# An antibody Fv against a DUF393 protein

Our target is a DUF393 domain-containing protein from the FCB group of bacteria, possibly a single domain of it: MAPDKTPTNPRRDQYWLFWDGACGFCRRSVDWITARDAGSRLLPTPYQQVPNPPMDPALAAACQRAVHLMHPDGRIERAGRACLTALELIGYAPVLVRIMRVPPLIWLLEIGYWLTARNRSFFSRFLFR

We start from this antibody Fv: VH: EVQLVESGGGLVQPGGSLRLSCAASEFTSSSYLMSWVRQAPGKGLEWVSVIVIGGLILYADSVKGRFTISRDSSKNTLYLQMNSLRAEDTAVYYCARGEYGYGLEYWGQGTLVTVSS VL: DIQMTQPPSPLFASVGDRVTITCRASQSIGNKVAWYQQKPGKAPKLLIYKASTLQSGVPSRFSGSGSETEFTLTISSLQPDDFATYYCQQNLRHSGTFGQGTKVEIK

Predicted starting complex, target first:
């Protein structure tokens, strides 16, 4: 008997938002964006509870460090770019999102994201034990 | 017409085990969010477990570690394996189909599970 | 977890009344609420999803409103078939918790 395989949703082209389910700050951020997602374009998906496929060990390790967004075709964006695409999908601040994709602003966004993500991990080790 | 038929309910002693089945027809169950929802006699609805497209599985805290949701694609059937049953698990168990953000649009008629000495 | 609070049962009403049932979420959930009707011995039936969108086949006397934390199911003119228990459910998280239910009974 072949193992059960989990197919993609054939009715909708939803984008899978992979986030760190063990992180309370991340949970609040995901709750915020999904509450503004009136069209349900984003599927919030804590990476720890996603089977392989699609969550192989390399992707899981990457998701620990940054949020990821998987397009319906399987293409994956990470970190700041993933956040901009998520905001674009829900229609939040569309002009600002478009501007932020342009160098050098996209570079600054990714630096800011990295700094925020690094501090989140640091605080989690000391404050949220 | 879309149909969900639960089976496997019955009387069981505390500490026992029971396996519920939900046979789906007129749609492919692995293409939808599938959920188990229970209702104790005279009480409200309580979410138990969900399997979302993509294979994401979640359980209510009250059943985590004791209940296991699974799916057999070849039989188009959803299962709920219930172990270490308690009196508090006595309820009608419903199988339901939905999509994230759209609610549970189709429900079975339920199967009664009674946990009693 | 997100708690959904409904007024305690029962809510007494007469045929023809405008009936309003409220549901309060413990945090902002946008429009991620669904409403269900359940009659004794029957499975629940989806009435409203995304706070205000009427499910196919549901009479137009049912309507939903609200956003963020406060939601309302309204029956514009109560019919004999509408005496039932009504539940709200949050759909923001996959752990879709239900309110306690509000039973509409004949006055």
């Amino acid at each position: 008997m072949a193992p059960d395989k989990t197919p993609t949703n054939p009715r909708r082209d939803q984008y899978w938002l992979f986030w760190d389910g063990a992180c309370g700050f991340c949970r609040r951020s995901v709750d915020w964006i999904t509450a503004r997602d009136a069209g349900s374009r984003l599927l919030p998906t804590p990476y720890q509870q996603v089977p392989n496929p699609p969550m192989d060990p390399a992707l899981a390790a990457a998701c620990q460090r940054a949020v990821h967004l998987m397009h319906p075709d399987g293409r994956i964006e990470r970190a700041g770019r993933a956040c901009l695409t998520a905001l674009e999908l829900i229609g939040y601040a569309p002009v600002l999102v478009r501007i932020m994709r342009v160098p050098p602003l996209i570079w600054l966004l990714e630096i800011g994201y990295w700094l925020t993500a690094r501090n989140r991990s640091f605080f989690s080790r000391f404050l949220f034990r | 017409e879309v149909q969900l038929v639960e089976s496997g309910g019955g009387l069981v002693q505390p500490g026992g085990s029971l396996r519920l089945s939900c046979a789906a027809s007129e749609f492919t169950s692995s293409s939808y969010l599938m959920s188990w929802v229970r209702q104790a006699p005279g009480k409200g609805l309580e979410w138990v477990s969900v399997i979302v497209i993509g294979g994401l599985i979640l359980y209510a805290d009250s059943v985590k570690g004791r209940f296991t949701i699974s799916r057999d694609s070849s039989k188009n059937t959803l299962y709920l394996q219930m172990n270490s049953l308690r009196a508090e698990d006595t309820a009608v168990y419903y199988c339901a189909r939905g999509e994230y953000g759209y609610g549970l649009e189709y429900w079975g008629q339920g199967t009664l599970v009674t946990v009693s000495s | 977890d997100i708690q959904m609070t409904q007024p305690p049962s029962p809510l007494f009403a007469s045929v023809g009344d405008r009936v309003t049932i409220t549901c309060r979420a413990s945090q902002s959930i946008g429009n991620k609420v669904a409403w269900y009707q359940q009659k004794p011995g029957k499975a629940p039936k989806l009435l409203i999803y995304k706070a205000s969108t009427l499910q196919s086949g549901v009479p137009s006397r049912f309507s939903g409103s609200g956003s963020e934390t406060e939601f309302t199911l309204t029956i514009s003119s109560l019919q004999p078939d509408d005496f039932a228990t009504y539940y709200c459910q949050q759909n923001l998280r996959h752990s879709g918790t239900f309110g306690q239910g509000t039973k509409v009974e004949i006055k």

The site includes a helix carrying R27, D31, T34 and A35, a loop from D37 to S40, and a strand from L42 to P46 that leads toward Q49. Nearby is the N-terminal stretch around R11.

Antibody residues are marked VH or VL, and numbering runs sequentially along each chain. Every structure and outcome here is a model's prediction, plausible but untested. We compare each variant with the working design, the best one so far.

## The rim of the site

We begin with VH V52A and VL G30K. The valine rests against the target's L43, while the glycine only grazes A35. Predicted affinity is far lower, and the model cannot place the antibody with confidence. Alanine may leave a gap beside L43, or lysine may crowd the helix, but the pair does not tell us which. We keep the starting design.

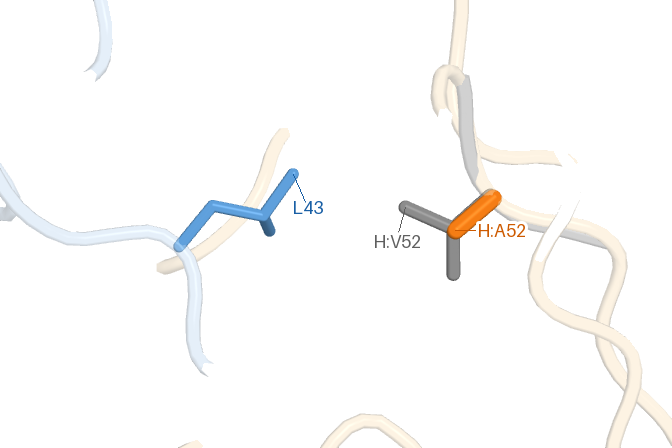
VH V52A is overlaid on the working design's pose beside L43, with the old side chain gray, the new one orange and the target's residues blue. The close-ups each come from a single predicted structure, whose polar contacts are dashed; only those that persist from model to model count as bonds in the text.

Next come VH I53Y and VL K32F. The isoleucine lies against the target's P7 and T8, and the lysine hydrogen-bonds to the backbone of T34 and D37. This pair is predicted to impair binding severely, and no reliable pose emerges. Phenylalanine cannot donate hydrogen bonds as lysine does, which is a plausible cause, though the tyrosine may contribute.

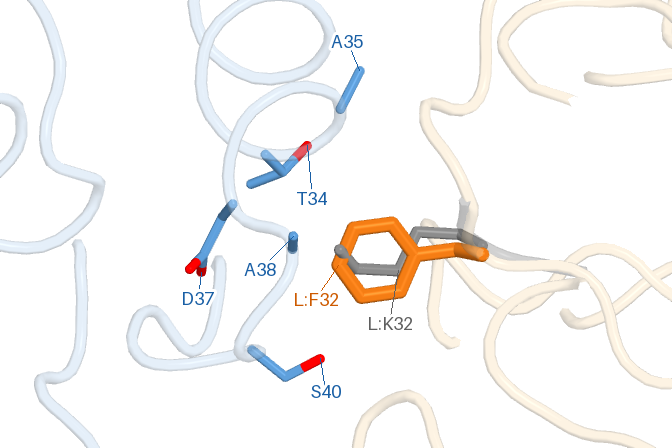
VL K32F is overlaid on the working design's pose near the target's T34, A35 and D37.

Now VH I53Y is paired with VL L92H, at a leucine that sits against the target's D31, T34 and A35. By the model, this variant is much less likely to bind, and its placement is uncertain. A polar ring may fit the helix poorly. The shared tyrosine is also a suspect, but we never see it alone. Neither pair is kept.

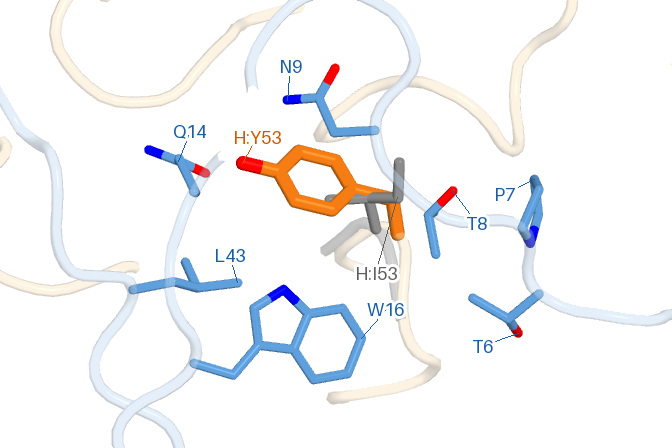
VH I53Y is overlaid on the working design's pose near the target's P7, T8 and W16.

VH S31D changes a serine that just brushes the target's P10. Predicted affinity is about the same. The new residue makes a backbone hydrogen bond with R11, and VH I53 trades T8 for R11, but VH E105 loses its salt bridge to that arginine. The gains and losses seem to cancel, and the working design stays.

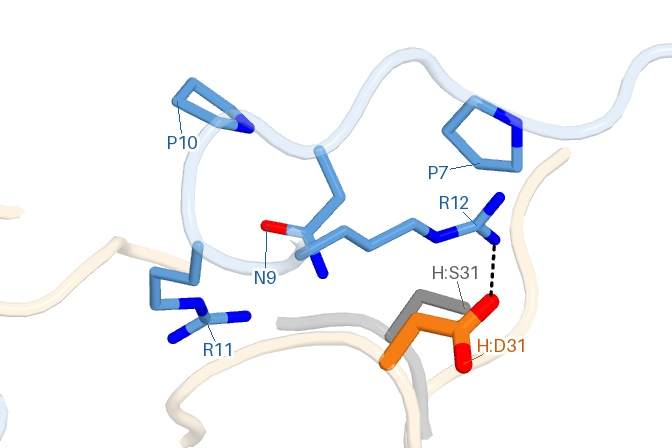
VH S31D is shown with the target's P10, R11 and R12.

Consider VH G54N with VL R93Y. The glycine has only glancing contact with the target's P7, W16 and P51. The arginine forms a salt bridge with the target's D31, although it lies near the like-charged R27. Together, the mutations are predicted to impair binding.

The pose shifts. The asparagine rests on Q49 and hydrogen-bonds to its backbone, while the tyrosine bonds to the backbone of V50 and leans on M55. Meanwhile, VH E99 and VH E105 lose their salt bridges to R11, and VH I53 leaves T8. The new contacts apparently fail to repay the lost charge pairs, so we set this variant aside.

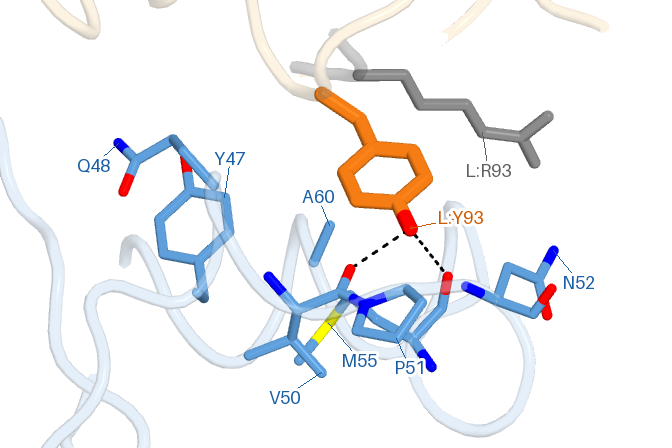
VL R93Y is shown near the target's V50 and M55, with the old binder overlaid on the new pose.

## The heavy-chain loops and their neighbors

VH Y102K replaces a CDR-H3 tyrosine that lies against the target's R12. Predicted affinity falls sharply, and the model finds no convincing pose. Because this is a single mutation, we can assign the effect to it. It probably both removes a useful aromatic surface and puts a positive charge beside an arginine. The tyrosine stays.

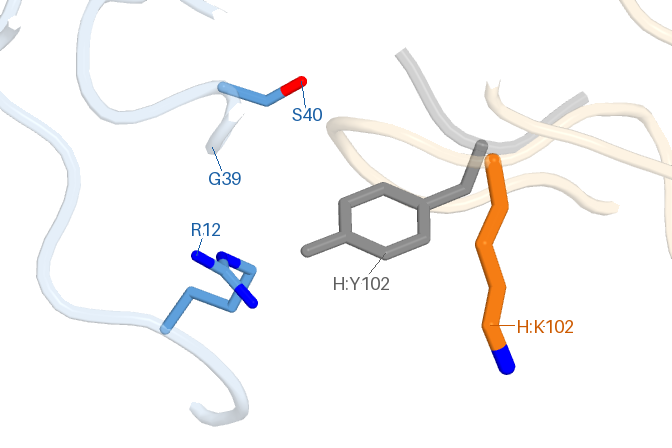
VH Y102K is overlaid on the working design's pose near the target's R12, G39 and S40.

VH I53F returns to the isoleucine beside the target's P7 and T8. The model rates binding as essentially unchanged. The ring settles against R11 and W16 instead, and VH E99 picks up P10, while VH E105 loses its salt bridge. An aromatic ring can evidently fit here, so bulk alone is an unlikely explanation for the earlier tyrosine variants. With no gain, we retain isoleucine.

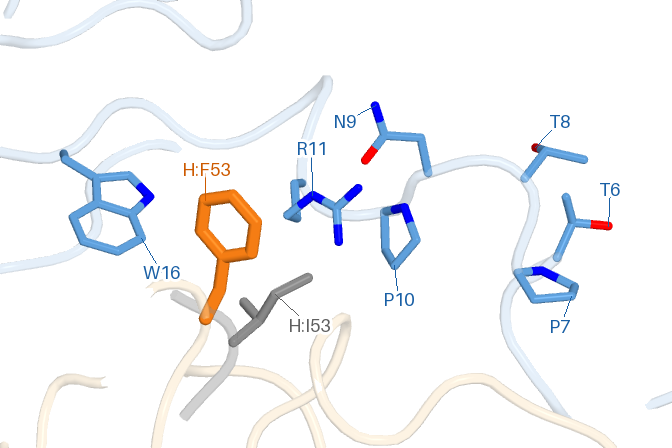
VH I53F is shown among the target's P7, T8, R11 and W16.

Now take VH Y100R with VL L92I. The tyrosine covers the target's L43 and P44, and the leucine meets the helix at D31, T34 and A35. The variant is far less likely to bind, by the model, which gives it no dependable pose. Arginine brings charge to a nonpolar patch, and isoleucine branches closer to the backbone than leucine. Either could spoil the fit, and neither is kept.

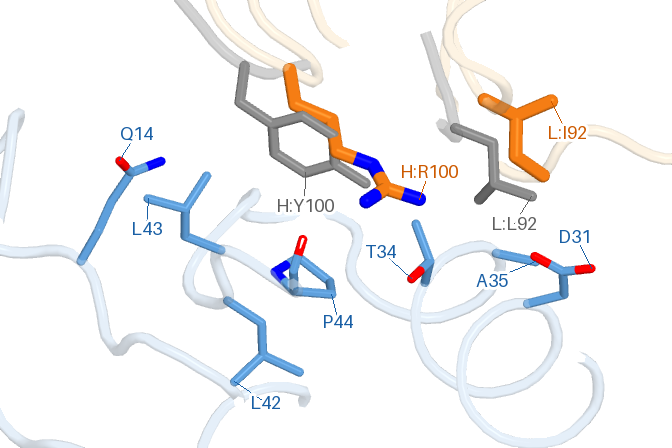
VH Y100R and VL L92I are shown with the target's L43, P44, D31, T34 and A35.

VH G101Q adds a side chain where glycine hardly reaches the target's S40. This mutation is predicted to improve binding. The glutamine lies against S40 and hydrogen-bonds both to it and to the backbone of T34. VL K50 also gains a bond to S40, and VL K32 now rests on A35.

There are losses: VH I53 leaves T8, VL N31 leaves A38, and VH E105 gives up its salt bridge. Still, a long, neutral amide seems well suited to bridging the polar groups of helix and loop. This becomes the working design.

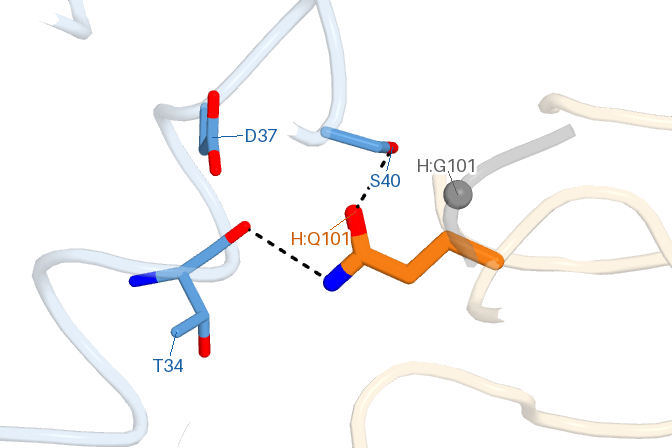
VH G101Q is shown with the target's T34, D37 and S40.

On that background, VH L56M alters a leucine lying across the target's T45, P46 and Q49. Predicted affinity hardly moves. Methionine keeps T45 and Q49 but lets go of P46, which suggests that a flexible nonpolar chain can do much the same job. We keep leucine.

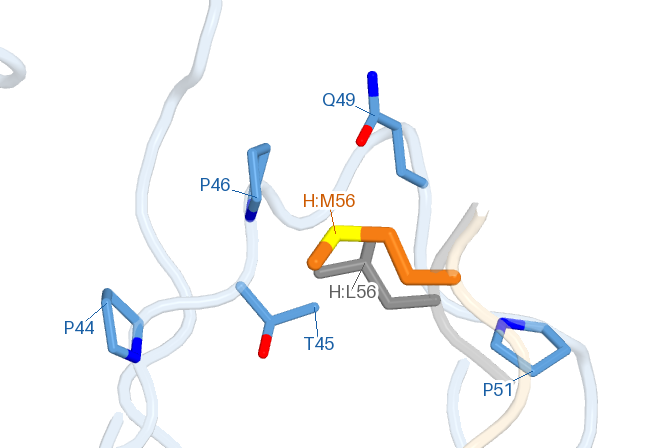
VH L56M is shown beside the target's T45, P46 and Q49.

## The N-terminal stretch

VH E99D shortens a glutamate that lies along the target's R11 and forms a salt bridge with it. The model predicts no real change in binding. Aspartate preserves both interactions and adds a hydrogen bond to N9. VH S31 and VH Y32 also reach N9, and VH I53 meets R12. Extra contacts with this stretch seem to be worth little, and the mutation is not adopted.

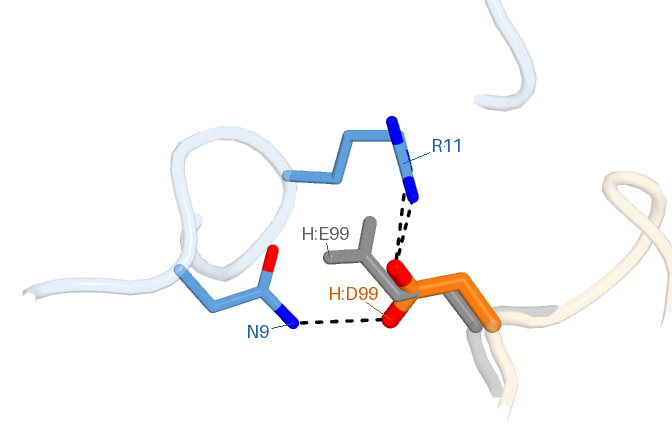
VH E99D is shown with the target's N9 and R11.

We revisit VH S31D, this time with VH Y32L. The serine now skims the target's R12, and the tyrosine has no persistent contact with the target. Predicted affinity is higher, and both mutations enter the working design.

The contacts do not explain why: the aspartate has no stable partner, and the leucine only brushes P10 and R11. VH S31D alone made little difference, but that was before VH G101Q, so we cannot credit either mutation separately.

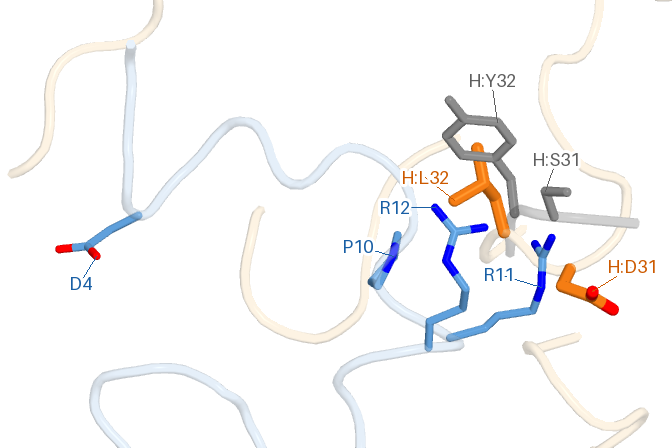
VH Y32L and VH S31D are shown near the target's P10, R11 and R12.

## The strand, loop and helix

VH L56I comes with VH Y102L. In the working design, the leucine rests on the target's P46 and Q49, and the tyrosine now sits against S40. The pair is predicted to impair binding greatly. The isoleucine touches T45 instead, the new leucine finds no lasting contact, and VL K50 loses its hydrogen bond to S40. Weaker support around S40 would fit the earlier result with VH Y102K, though the change at VH 56 may also matter. We discard the pair.

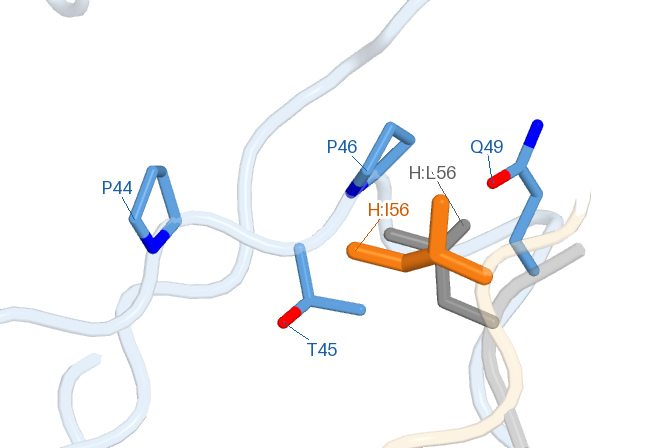
VH L56I is shown beside the target's T45, P46 and Q49.

VH Q101S and VL R93K both change polar residues. The glutamine bonds to the target's S40 and the backbone of T34, while the arginine rests against R27 and pairs with D31. Predicted affinity is much lower, with no trustworthy pose. Serine is probably too short to span helix and loop, and lysine keeps the charge but lacks arginine's flat, branched tip. We cannot separate their effects, and the working design stands.

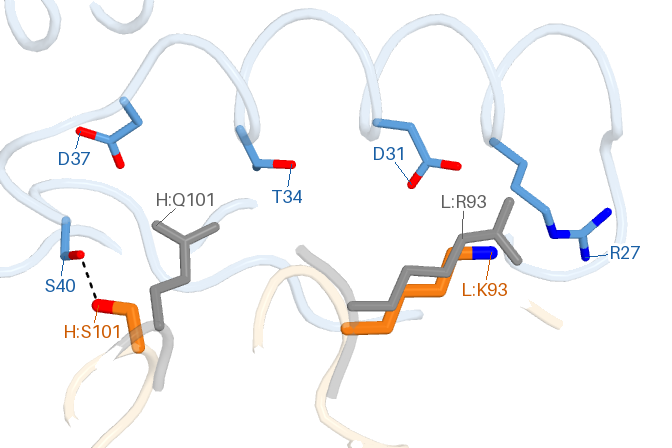
VL R93K and VH Q101S are shown with the target's R27, D31, T34 and S40.

## What this target wants

The best design overall carries VH S31D, Y32L and G101Q, with VL unchanged. Its modelled interface is confident, and it is predicted to bind far better than the start.

Its sequence is: VH: EVQLVESGGGLVQPGGSLRLSCAASEFTSSDLLMSWVRQAPGKGLEWVSVIVIGGLILYADSVKGRFTISRDSSKNTLYLQMNSLRAEDTAVYYCARGEYQYGLEYWGQGTLVTVSS VL: DIQMTQPPSPLFASVGDRVTITCRASQSIGNKVAWYQQKPGKAPKLLIYKASTLQSGVPSRFSGSGSETEFTLTISSLQPDDFATYYCQQNLRHSGTFGQGTKVEIK

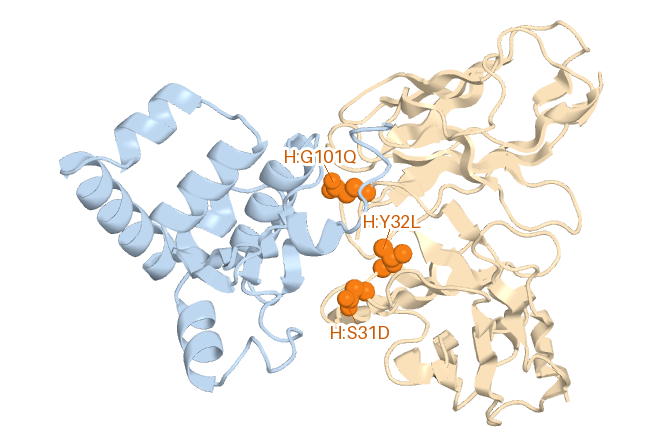
The whole final complex is shown with the target pale blue, the binder pale orange and the side chains that differ from the start as orange spheres.

The predictions favor a CDR-H3 with a long polar side chain between two aromatics. VH Y100 covers the target's L43 and P44, VH Q101 links T34 to S40, and VH Y102 rests on S40. Single mutations directly support the last two choices. Leucine or methionine suits VH 56, near Q49, whose contacts include a backbone hydrogen bond from VH I57.

On the light chain, the favored design keeps VL L92 against the helix, with VL R93 and VL Q27 engaging the target's D31. VL K32 and VL K50 donate hydrogen bonds to the D37–S40 loop, and VL H94 bonds to the backbone of P44. Where these residues were tested, it was only in paired mutations, so their individual importance is less certain.

The predictions argue against lysine at VH 102 and, more tentatively, against charge at VH 100, a short side chain at VH 101, or replacing VL K32, L92 or R93. They favor keeping VH D31 and L32 together, but give little reward for simply adding contacts around the target's R11.